# Designing an antibody against a halobacterial nucleotide modification associated domain-containing protein

Target sequence: MDDGVTELEQRSRIYQDETIARIRVLEVPSSETYPRGVKYAFHYGVRGAPNPIIRFDNHHGPDELHLETETFELNRPALTTLRNAWIAALPAAKRSDWR

Starting antibody Fv, numbered sequentially along each chain: VH: QVQLVQSGAEVKKPGASVKVSCKAFGYTFTDYKIHWVRQAPGQGLEWVGWINPKDGTTKYAQKFQGRVTMTRDTSISTAYMELSRLRSDDTAVYYCAREDFDENIPNLQVWGQGTMVTVSS VL: DIQMTQSPSSVSASVGDRVTIACRASQDDWVLLNWYQQRPGKAPQLLIYAHDKLQSGVPSRFSGSGSGTDFTLTINSLQPEDFATYYCQQYLNYPLTFGGGTKLEIK

Predicted structure:
């Protein structure tokens, strides 16, 4: 009842090459960490690996791009912009699964 | 009818090895990974590892690395798990299970009947 | 390794009751969570995959929910065949790990 979390979008695909692609968008209670009440991630990486190949998220509050071991802070990107950039970064053979 | 049929119960002494078989029926054996999961008497489920029958690649839980070997024979649609240097705490039912995907979400739907391995002196 | 903590370890309930079983992951690492039912002497059977998706052929009285680290299996209006042990399992990070189980017994 008072979980405060609504799943707006969740889709995962595990590929035969042991990679995973995942979109998760949650509506969460507004807070200092999530002032707009949205928590998201767009992830692609080797299954079980500690670092992604590429990931966009706001897990810690700031909008971030993770490329392997590097992290870059983004300036309040629109979710549609993040989705399109993430799809474009996937291997070509995997992109149509997400459009 | 999709099913997995395992070899019969084994009684072993500490220090020995055991090899459990898992024969697949009703589907293309090489299209699905086979997982091995064990359950000690009165205890929960513990993942041992998987084998990809297509190319023979494996993944083992670190706890079993160095003692477990998973193999397959594609000509008879059979996966094997061999556990060496057995100890009494290896006593368990060993299950094989096929990895399925539902809308690109993996799970274990088809399980073998289990093979009891008893290790006692 | 991701630890899966189930609670309670056992529960007694009557036919017709509503039962809730909890499963908590030790870290929020995009856990893909499955629920299995195991009857005595039988192999586990998949009930729910991806924390809230009901496997084909599973009665609608079973439902799953949760996010982050906290997940729940709910059984509405218990039937005699529901008295079994239930396990959660994370299915993303190796080693794959199961909860300790929850034994559901008749009261």
């Amino acid at each position: 009842m008072d979980d405060g979390v609504t799943e707006l979008e969740q889709r995962s695909r595990i590929y035969q090459d042991e990679t995973i692609a995942r979109i998760r968008v949650l509506e969460v209670p507004s807070s200092e960490t999530y002032p707009r009440g949205v928590k998201y991630a767009f992830h692609y990486g080797v299954r079980g690996a500690p670092n992604p190949i590429i990931r966009f998220d706001n897990h810690h509050g700031p909008d971030e791009l993770h490329l392997e071991t590097e992290t870059f802070e983004l300036n309040r990107p629109a979710l549609t912009t993040l989705r399109n950039a993430w799809i474009a970064a996937l291997p070509a053979a995997k992109r149509s699964d997400w459009r | 009818q999709v099913q997995l049929v395992q070899s019969g119960a084994e009684v072993k002494k500490p220090g020995a090895s055991v090899k459990v078989s898992c024969k697949a029926f009703g589907y293309t054996f090489t299209d699905y990974k086979i997982h091995w999961v064990r359950q000690a008497p009165g205890q929960g489920l513990e993942w041992v590892g998987w084998i990809n029958p297509k190319d023979g690649t494996t993944k083992y839980a670190q706890k079993f690395q160095g003692r477990v070997t998973m193999t397959r024979d594609t000509s008879i649609s059979t996966a094997y798990m061999e556990l060496s240097r057995l100890r009494s705490d290896d006593t368990a039912v060993y299950y094989c299970a096929r990895e399925d995907f539902d809308e690109n979400i993996p799970n274990l739907q088809v399980w073998g009947q289990g093979t009891m391995v008893t290790v006692s002196s | 390794d991701i630890q899966m903590t189930q609670s309670p370890s056992s529960v007694s309930a009557s036919v017709g009751d509503r039962v809730t079983i909890a499963c908590r992951a030790s870290q929020d690492d995009w856990v893909l969570l499955n629920w299995y039912q195991q009857r005595p002497g039988k192999a586990p059977q998949l009930l729910i995959y991806a924390h809230d998706k009901l496997q084909s052929g599973v009665p609608s009285r079973f439902s799953g929910s949760g996010s982050g680290t906290d997940f729940t299996l709910t059984i509405n209006s218990l039937q005699p065949e529901d008295f079994a042990t239930y396990y959660c399992q994370q299915y993303l990070n190796y080693p794959l790990t199961f909860g300790g189980g929850t034994k559901l017994e008749i009261k």

All structures and binding effects described here were computed by a prediction model, not measured in a laboratory.

## Design 1: heavy-chain glutamate 99 to methionine; light-chain histidine 51 to asparagine

These swaps were predicted to be deleterious, so the starting antibody remained the parent, the best design so far. Heavy-chain Glu99 had made no consistent target contact, and light-chain His51 had only grazed target Gln10. The variant could not be placed reliably on the target, which such sparse contacts did not explain.

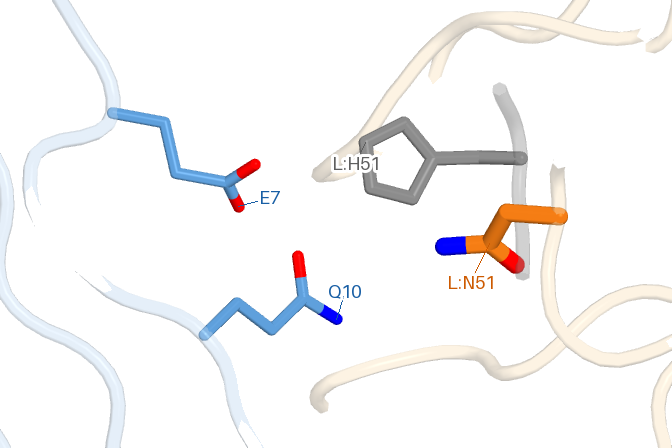
Light-chain histidine 51 to asparagine near target Glu7 and Gln10, with the old side chain gray, the new one orange and target residues blue. Each close-up shows one of several predicted models, with close polar atoms joined by dashes; some don't hold up in repeat predictions, and the text doesn't count them.

## Design 2: heavy-chain asparagine 104 to aspartate; light-chain leucine 92 to lysine

The modelled interface deteriorated. In the parent, heavy-chain Asn104 lay against target Arg13 and hydrogen-bonded to it, while light-chain Leu92 touched target Ile20. A charged lysine may have suited that nonpolar neighbor poorly, but the variant's binding geometry was uncertain and neither swap was tested alone.

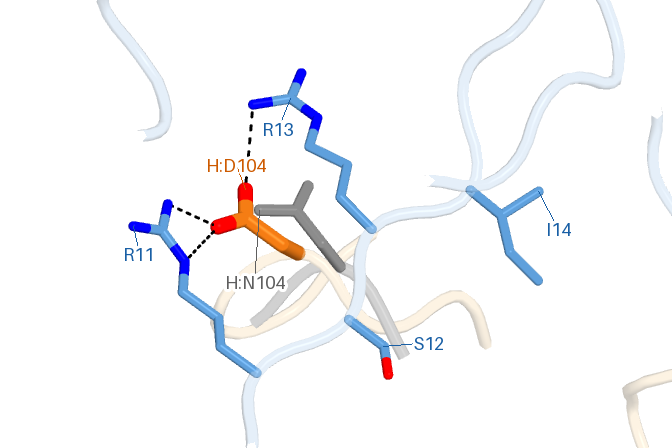
Heavy-chain asparagine 104 to aspartate beside target Arg13 and Ile14.

## Design 3: heavy-chain tryptophan 50 to aspartate and asparagine 104 to leucine; light-chain aspartate 28 to tyrosine and tryptophan 30 to glutamate

This combination was predicted to diminish binding and gave no dependable complex. Heavy-chain Trp50 had rested against target Glu18, and light-chain Trp30 against target Arg22, Arg24, Ala41 and Arg55. Both broad rings became smaller acids, plausibly sacrificing packing. Heavy-chain Leu104 also lacked the amide that had bonded to target Arg13, whereas light-chain Asp28 had only brushed target Arg24.

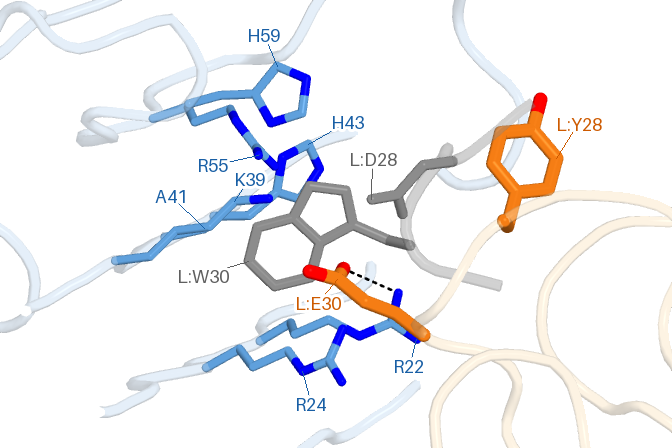
Light-chain tryptophan 30 to glutamate and aspartate 28 to tyrosine near target Arg22, Arg24 and Arg55.

## Design 4: heavy-chain phenylalanine 101 to valine; light-chain aspartate 28 to glutamine, asparagine 93 to glutamine and tyrosine 94 to valine

The design was inferior by the score, and its placement was unresolved. Valine could not reproduce the hydrogen bonds from light-chain Tyr94 to target Glu18 and Arg47, and it offered target Ile14 less surface than heavy-chain Phe101 had. These losses seemed likelier causes than the swaps of light-chain Asp28 and Asn93, which had scarcely reached the target.

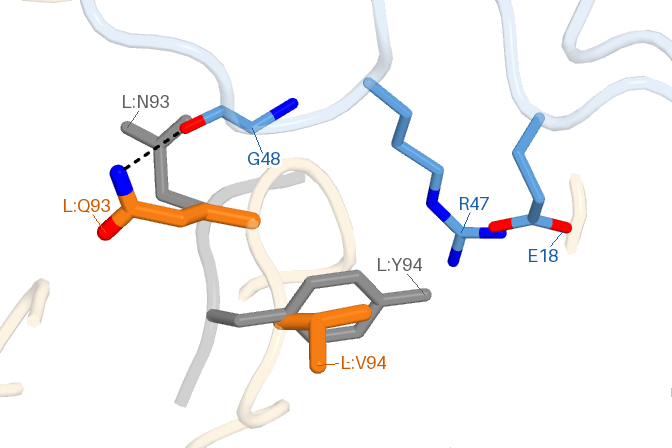
Light-chain tyrosine 94 to valine and asparagine 93 to glutamine near target Glu18, Arg47 and Gly48.

## Design 5: light-chain tryptophan 30 to phenylalanine and valine 31 to asparagine

The modelled interface improved, and this design became the parent. Light-chain Phe30 nestled against target Ile20, Arg22 and His43, and its backbone hydrogen-bonded to target Gln10 and Ser12 instead of Arg22. Light-chain Asn31 leaned on target Gln10, where valine had merely skimmed target Arg22.

Elsewhere, light-chain Asp28 gained a salt bridge to target Arg22, light-chain Leu32 met target Ser12, and light-chain Ser67 hydrogen-bonded to target Glu7. Heavy-chain Trp50 and light-chain Leu92 lost their packing, and heavy-chain Asn104 its hydrogen bond. Together, the swaps apparently let the antibody settle differently along the target's strands.

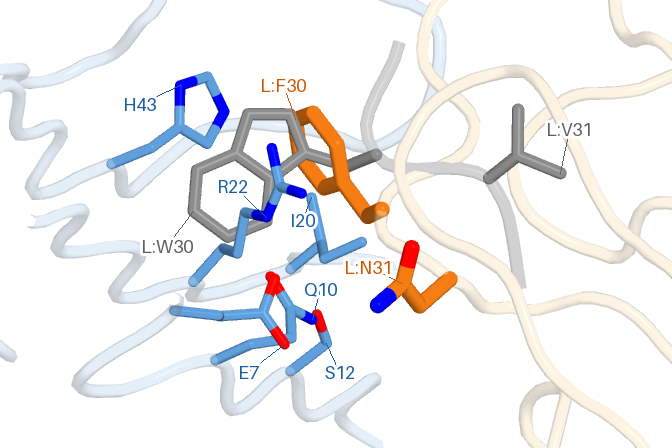
Light-chain tryptophan 30 to phenylalanine and valine 31 to asparagine near target Gln10, Ile20, Arg22 and His43, with the old binder overlaid on the new pose.

## Design 6: heavy-chain asparagine 104 to glycine; light-chain leucine 92 to valine

The pair was predicted to boost binding and was carried forward. Heavy-chain Asn104 had rested on target Arg13, whereas Gly104 formed a backbone-to-backbone hydrogen bond with target Ile14. Glycine's small size and flexibility may have eased the approach to that strand. Light-chain Val92 kept leucine's backbone bond to target Arg47, and its contribution could not be separated.

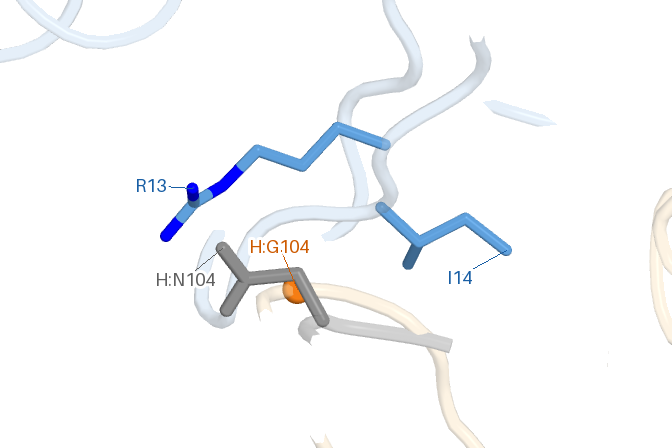
Heavy-chain asparagine 104 to glycine beside target Arg13 and Ile14.

## Design 7: heavy-chain glutamate 103 to tryptophan; light-chain tyrosine 94 to alanine

These swaps were predicted to be severely damaging, and no reliable complex emerged. Alanine removed the ring and hydroxyl with which light-chain Tyr94 had engaged target Glu18 and Arg47. That was a plausible cause, although heavy-chain Glu103, only lightly touching target Arg13, may also have lacked room for a tryptophan replacement.

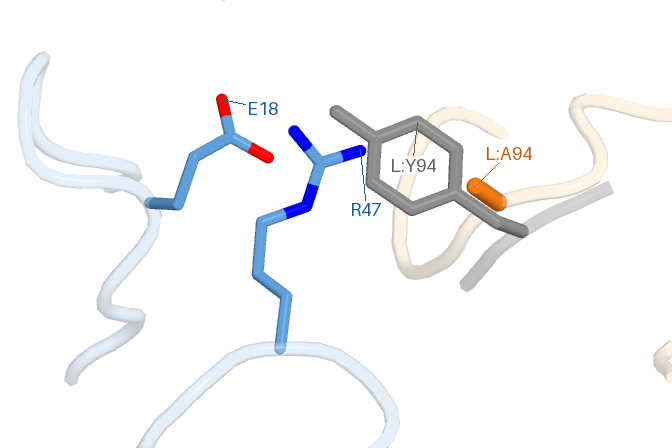
Light-chain tyrosine 94 to alanine near target Glu18 and Arg47, with the variant overlaid on the parent's pose.

## Design 8: light-chain asparagine 31 to threonine

The modelled interface deteriorated sharply. Light-chain Thr31 still contacted target Gln10, but light-chain Phe30 lost its backbone bonds to target Gln10 and Ser12. At target Arg22, the salt bridge from light-chain Asp28 gave way to a backbone bond from light-chain Asp29. Threonine branches close to the backbone and may have distorted the loop.

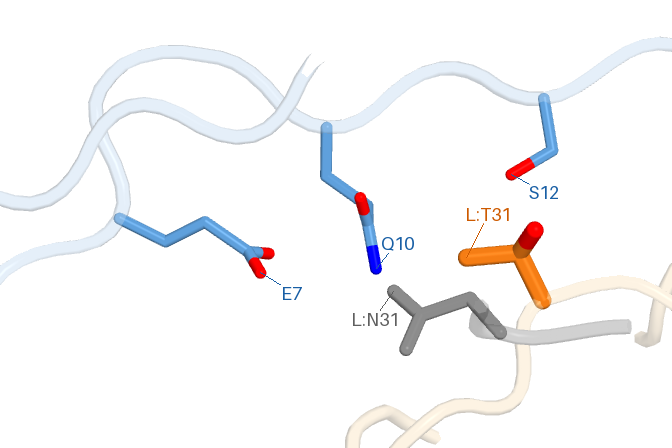
Light-chain asparagine 31 to threonine near target Glu7, Gln10 and Ser12.

## Design 9: light-chain aspartate 28 to glutamate and leucine 96 to valine

By the score, this design was far inferior. The longer light-chain Glu28 paired with target Arg24 instead of Arg22, and light-chain Val96 lost leucine's faint contact with target Arg47. Light-chain Phe30 lost its bond to target Gln10 and its packing against target His43, while light-chain Ser67 released target Glu7. Preserving charge apparently did not preserve geometry.

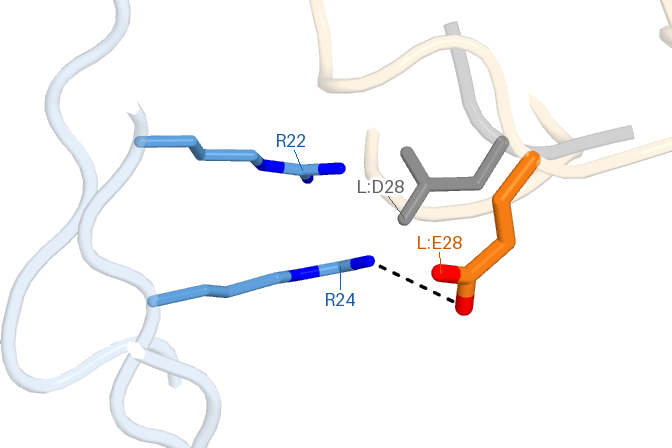
Light-chain aspartate 28 to glutamate near target Arg22 and Arg24.

## Design 10: light-chain valine 92 to tyrosine

Tyrosine was predicted to diminish binding. It kept the backbone bond to target Arg47, added packing against target Ile20 and Gly48, and hydrogen-bonded to the latter's backbone. Light-chain Asn93 also settled against target Gly48, but light-chain Phe30 lost its bond to target Gln10. The extra bulk perhaps disturbed the neighboring loop, though the contacts did not clearly explain the result.

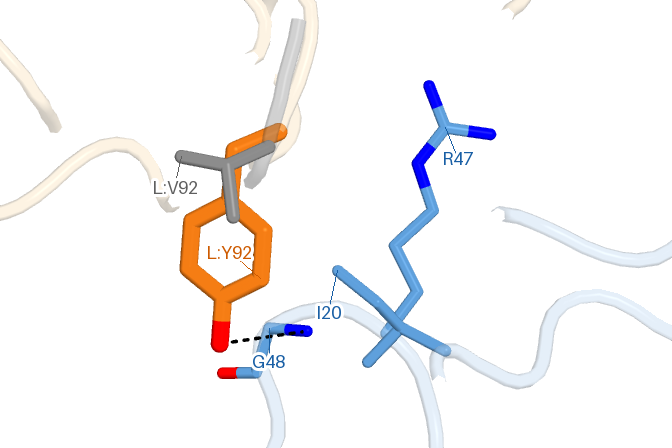
Light-chain valine 92 to tyrosine near target Ile20, Arg47 and Gly48.

## Design 11: heavy-chain glycine 104 to proline; light-chain asparagine 31 to isoleucine

The combination was predicted to be deleterious. Heavy-chain Pro104 retained the backbone bond to target Ile14, heavy-chain Phe101 reached target Tyr15, and heavy-chain Glu103 gained a salt bridge to target Arg13. However, light-chain Ile31 made no stable contact, and both the light-chain Asp28 salt bridge and the light-chain Phe30 backbone bonds disappeared. The resemblance to design 8 cast suspicion on the similarly branched isoleucine.

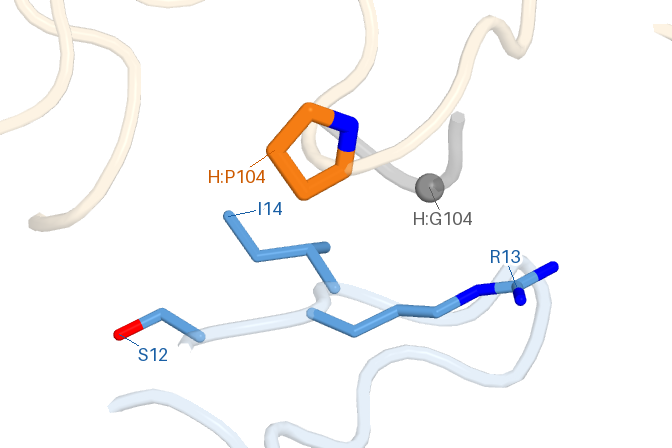
Heavy-chain glycine 104 to proline beside target Ser12, Arg13 and Ile14.

## Design 12: light-chain tyrosine 91 to aspartate and valine 92 to aspartate

This design was inferior by the score. Both original residues had bonded to target Arg47 through their backbones. Light-chain Asp91 added a salt bridge there, while light-chain Asp92 paired with target Arg22, and heavy-chain Lys33 and Trp50 gained contacts around target Glu18. Yet light-chain Asp28 lost its bridge to target Arg22, and light-chain Phe30 lost its hold on target Ser12 and Ile20. The new acids may have competed with the existing arrangement.

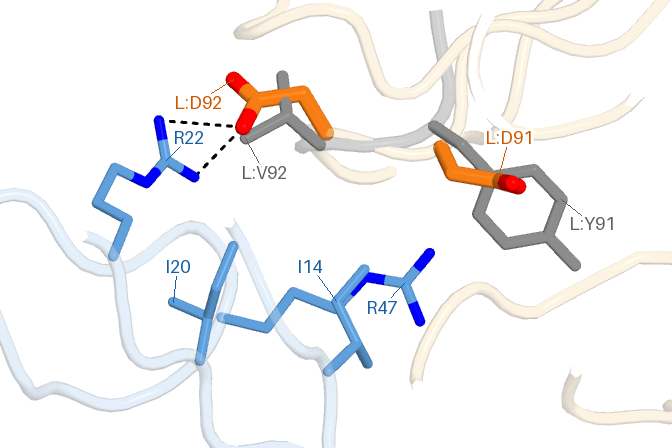
Light-chain tyrosine 91 to aspartate and valine 92 to aspartate near target Ile20, Arg22 and Arg47.

## Design 13: light-chain phenylalanine 30 to leucine

This single swap was predicted to be highly damaging and left the binding geometry uncertain. Light-chain Phe30 had lain against target Ile20, Arg22 and His43. Leucine is also hydrophobic, so the site probably favored a flat aromatic face, which packs well against arginine and histidine.

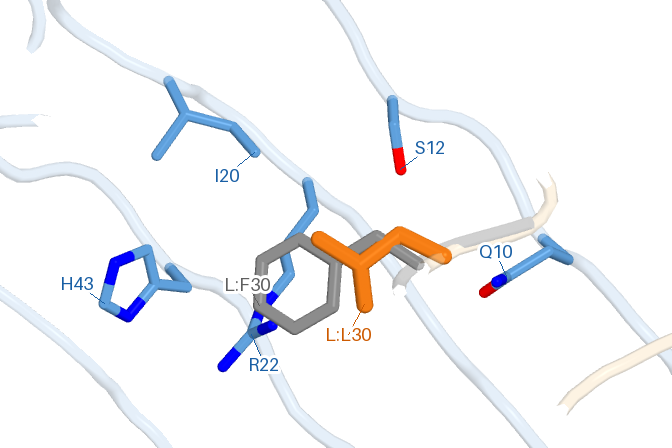
Light-chain phenylalanine 30 to leucine near target Ile20, Arg22 and His43.

## Design 14: heavy-chain isoleucine 105 to tyrosine; light-chain tyrosine 91 to arginine, valine 92 to tryptophan and leucine 96 to valine

Predicted binding diminished greatly, with no trustworthy placement. Light-chain positions 91 and 92 had bonded to target Arg47, so charge repulsion and crowding were possible causes. Heavy-chain Ile105 and light-chain Leu96 had made only glancing contacts, but their swaps could not be ruled out.

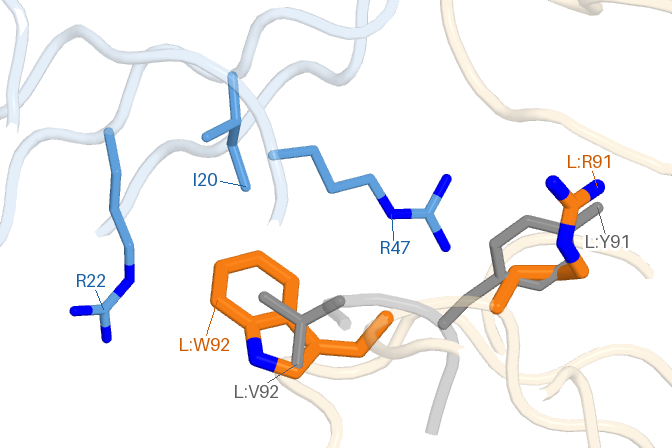
Light-chain tyrosine 91 to arginine and valine 92 to tryptophan near target Ile20, Arg22 and Arg47.

## Design 15: heavy-chain asparagine 107 to arginine

The swap was predicted to be beneficial, and this design replaced design 6 as the parent. Neither side chain contacted the target consistently, but heavy-chain Glu103 gained a backbone hydrogen bond to target Arg13. The effect was presumably indirect, perhaps through the shape of the heavy-chain loop.

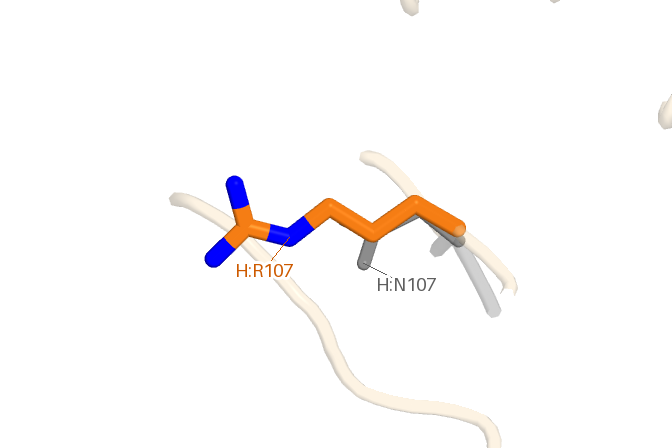
Heavy-chain asparagine 107 to arginine, with no target residue close enough to draw.

## Design 16: light-chain phenylalanine 30 to threonine and leucine 32 to alanine

The modelled interface deteriorated markedly. Light-chain Thr30 retained only packing against target Arg22, and light-chain Ala32 lost leucine's contacts with target Ser12 and Ile14. Light-chain Asp28, Asn31 and Ser67 also lost interactions, while heavy-chain Lys33 and Trp50 gained some around target Glu18. The smaller side chains probably offered too little surface to anchor the loop.

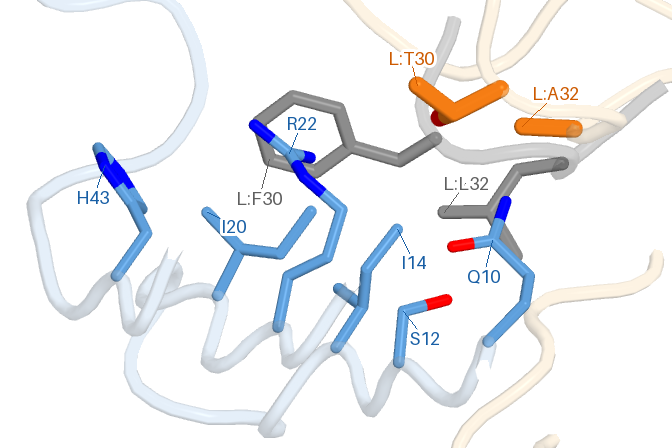
Light-chain phenylalanine 30 to threonine and leucine 32 to alanine near target Ser12, Ile14, Ile20 and Arg22.

## Design 17: heavy-chain aspartate 102 to serine, isoleucine 105 to leucine and glutamine 109 to aspartate; light-chain tyrosine 91 to valine

Together these swaps were predicted to be advantageous, and all were kept. Heavy-chain positions 102 and 109 still lacked stable contacts, heavy-chain Leu105 still grazed target Ser12, and light-chain Val91 preserved the backbone bond to target Arg47.

The differences lay elsewhere. Heavy-chain Phe101 gained packing against target Tyr15 and Gln16, and light-chain Asn31 hydrogen-bonded to target Arg22. Bonds from heavy-chain Glu103 to target Arg13 and from light-chain Asn93 to target Gly48 were lost. The loops may have readjusted, but no single swap could be credited.

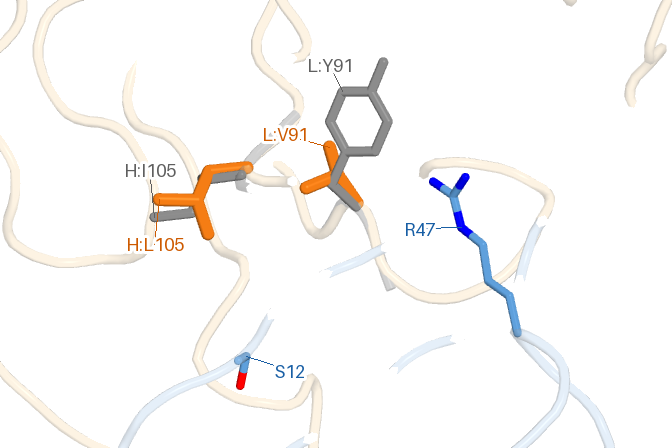
Light-chain tyrosine 91 to valine and heavy-chain isoleucine 105 to leucine with target Ser12 and Arg47.

## The resulting antibody

Design 17 was the best overall, far superior to the start by the score, with a confidently predicted interface. It combined the swaps of designs 5, 6, 15 and 17.

Final sequence: VH: QVQLVQSGAEVKKPGASVKVSCKAFGYTFTDYKIHWVRQAPGQGLEWVGWINPKDGTTKYAQKFQGRVTMTRDTSISTAYMELSRLRSDDTAVYYCAREDFSEGLPRLDVWGQGTMVTVSS VL: DIQMTQSPSSVSASVGDRVTIACRASQDDFNLLNWYQQRPGKAPQLLIYAHDKLQSGVPSRFSGSGSGTDFTLTINSLQPEDFATYYCQQVVNYPLTFGGGTKLEIK

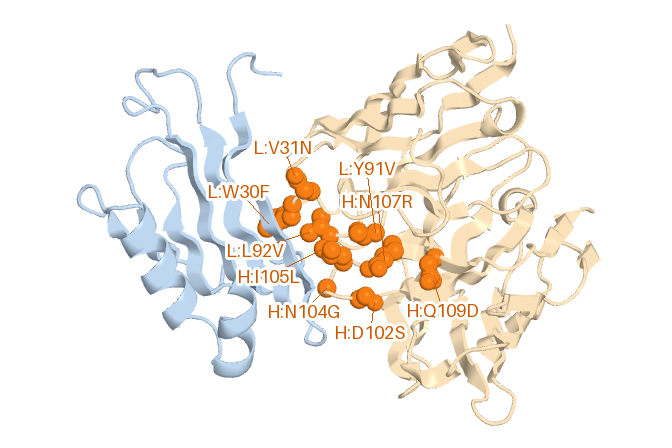
The whole final complex, with the target pale blue, the binder pale orange and side chains that differ from the start as orange spheres.

## What this target wants from a binder

In the light chain, the predictions favored aromatic Phe30 against target Ile20, Arg22 and His43, supported by a short acid at 28 for target Arg22, asparagine at 31 beside target Gln10, and leucine at 32 against target Ser12 and Ile14. Single swaps gave the clearest evidence for light-chain Phe30 and Asn31. Valines sufficed at light-chain 91 and 92, whose backbones bonded to target Arg47, while light-chain Tyr94 offered a ring and hydroxyl to target Glu18 and Arg47.

In the heavy chain, the favored arrangement placed nonpolar Phe101 and Pro106 against target Ile14, bonded Gly104 to that residue's backbone, and paired Lys33 with target Glu18.

The predictions disfavored nonaromatic residues at light-chain 30, branching near the backbone at light-chain 31, and aromatic bulk at light-chain 92. Combined swaps also cautioned against charges at light-chain 91 and 92 or removing light-chain Tyr94. New contacts generally failed to compensate for unsettling the loop around light-chain Phe30.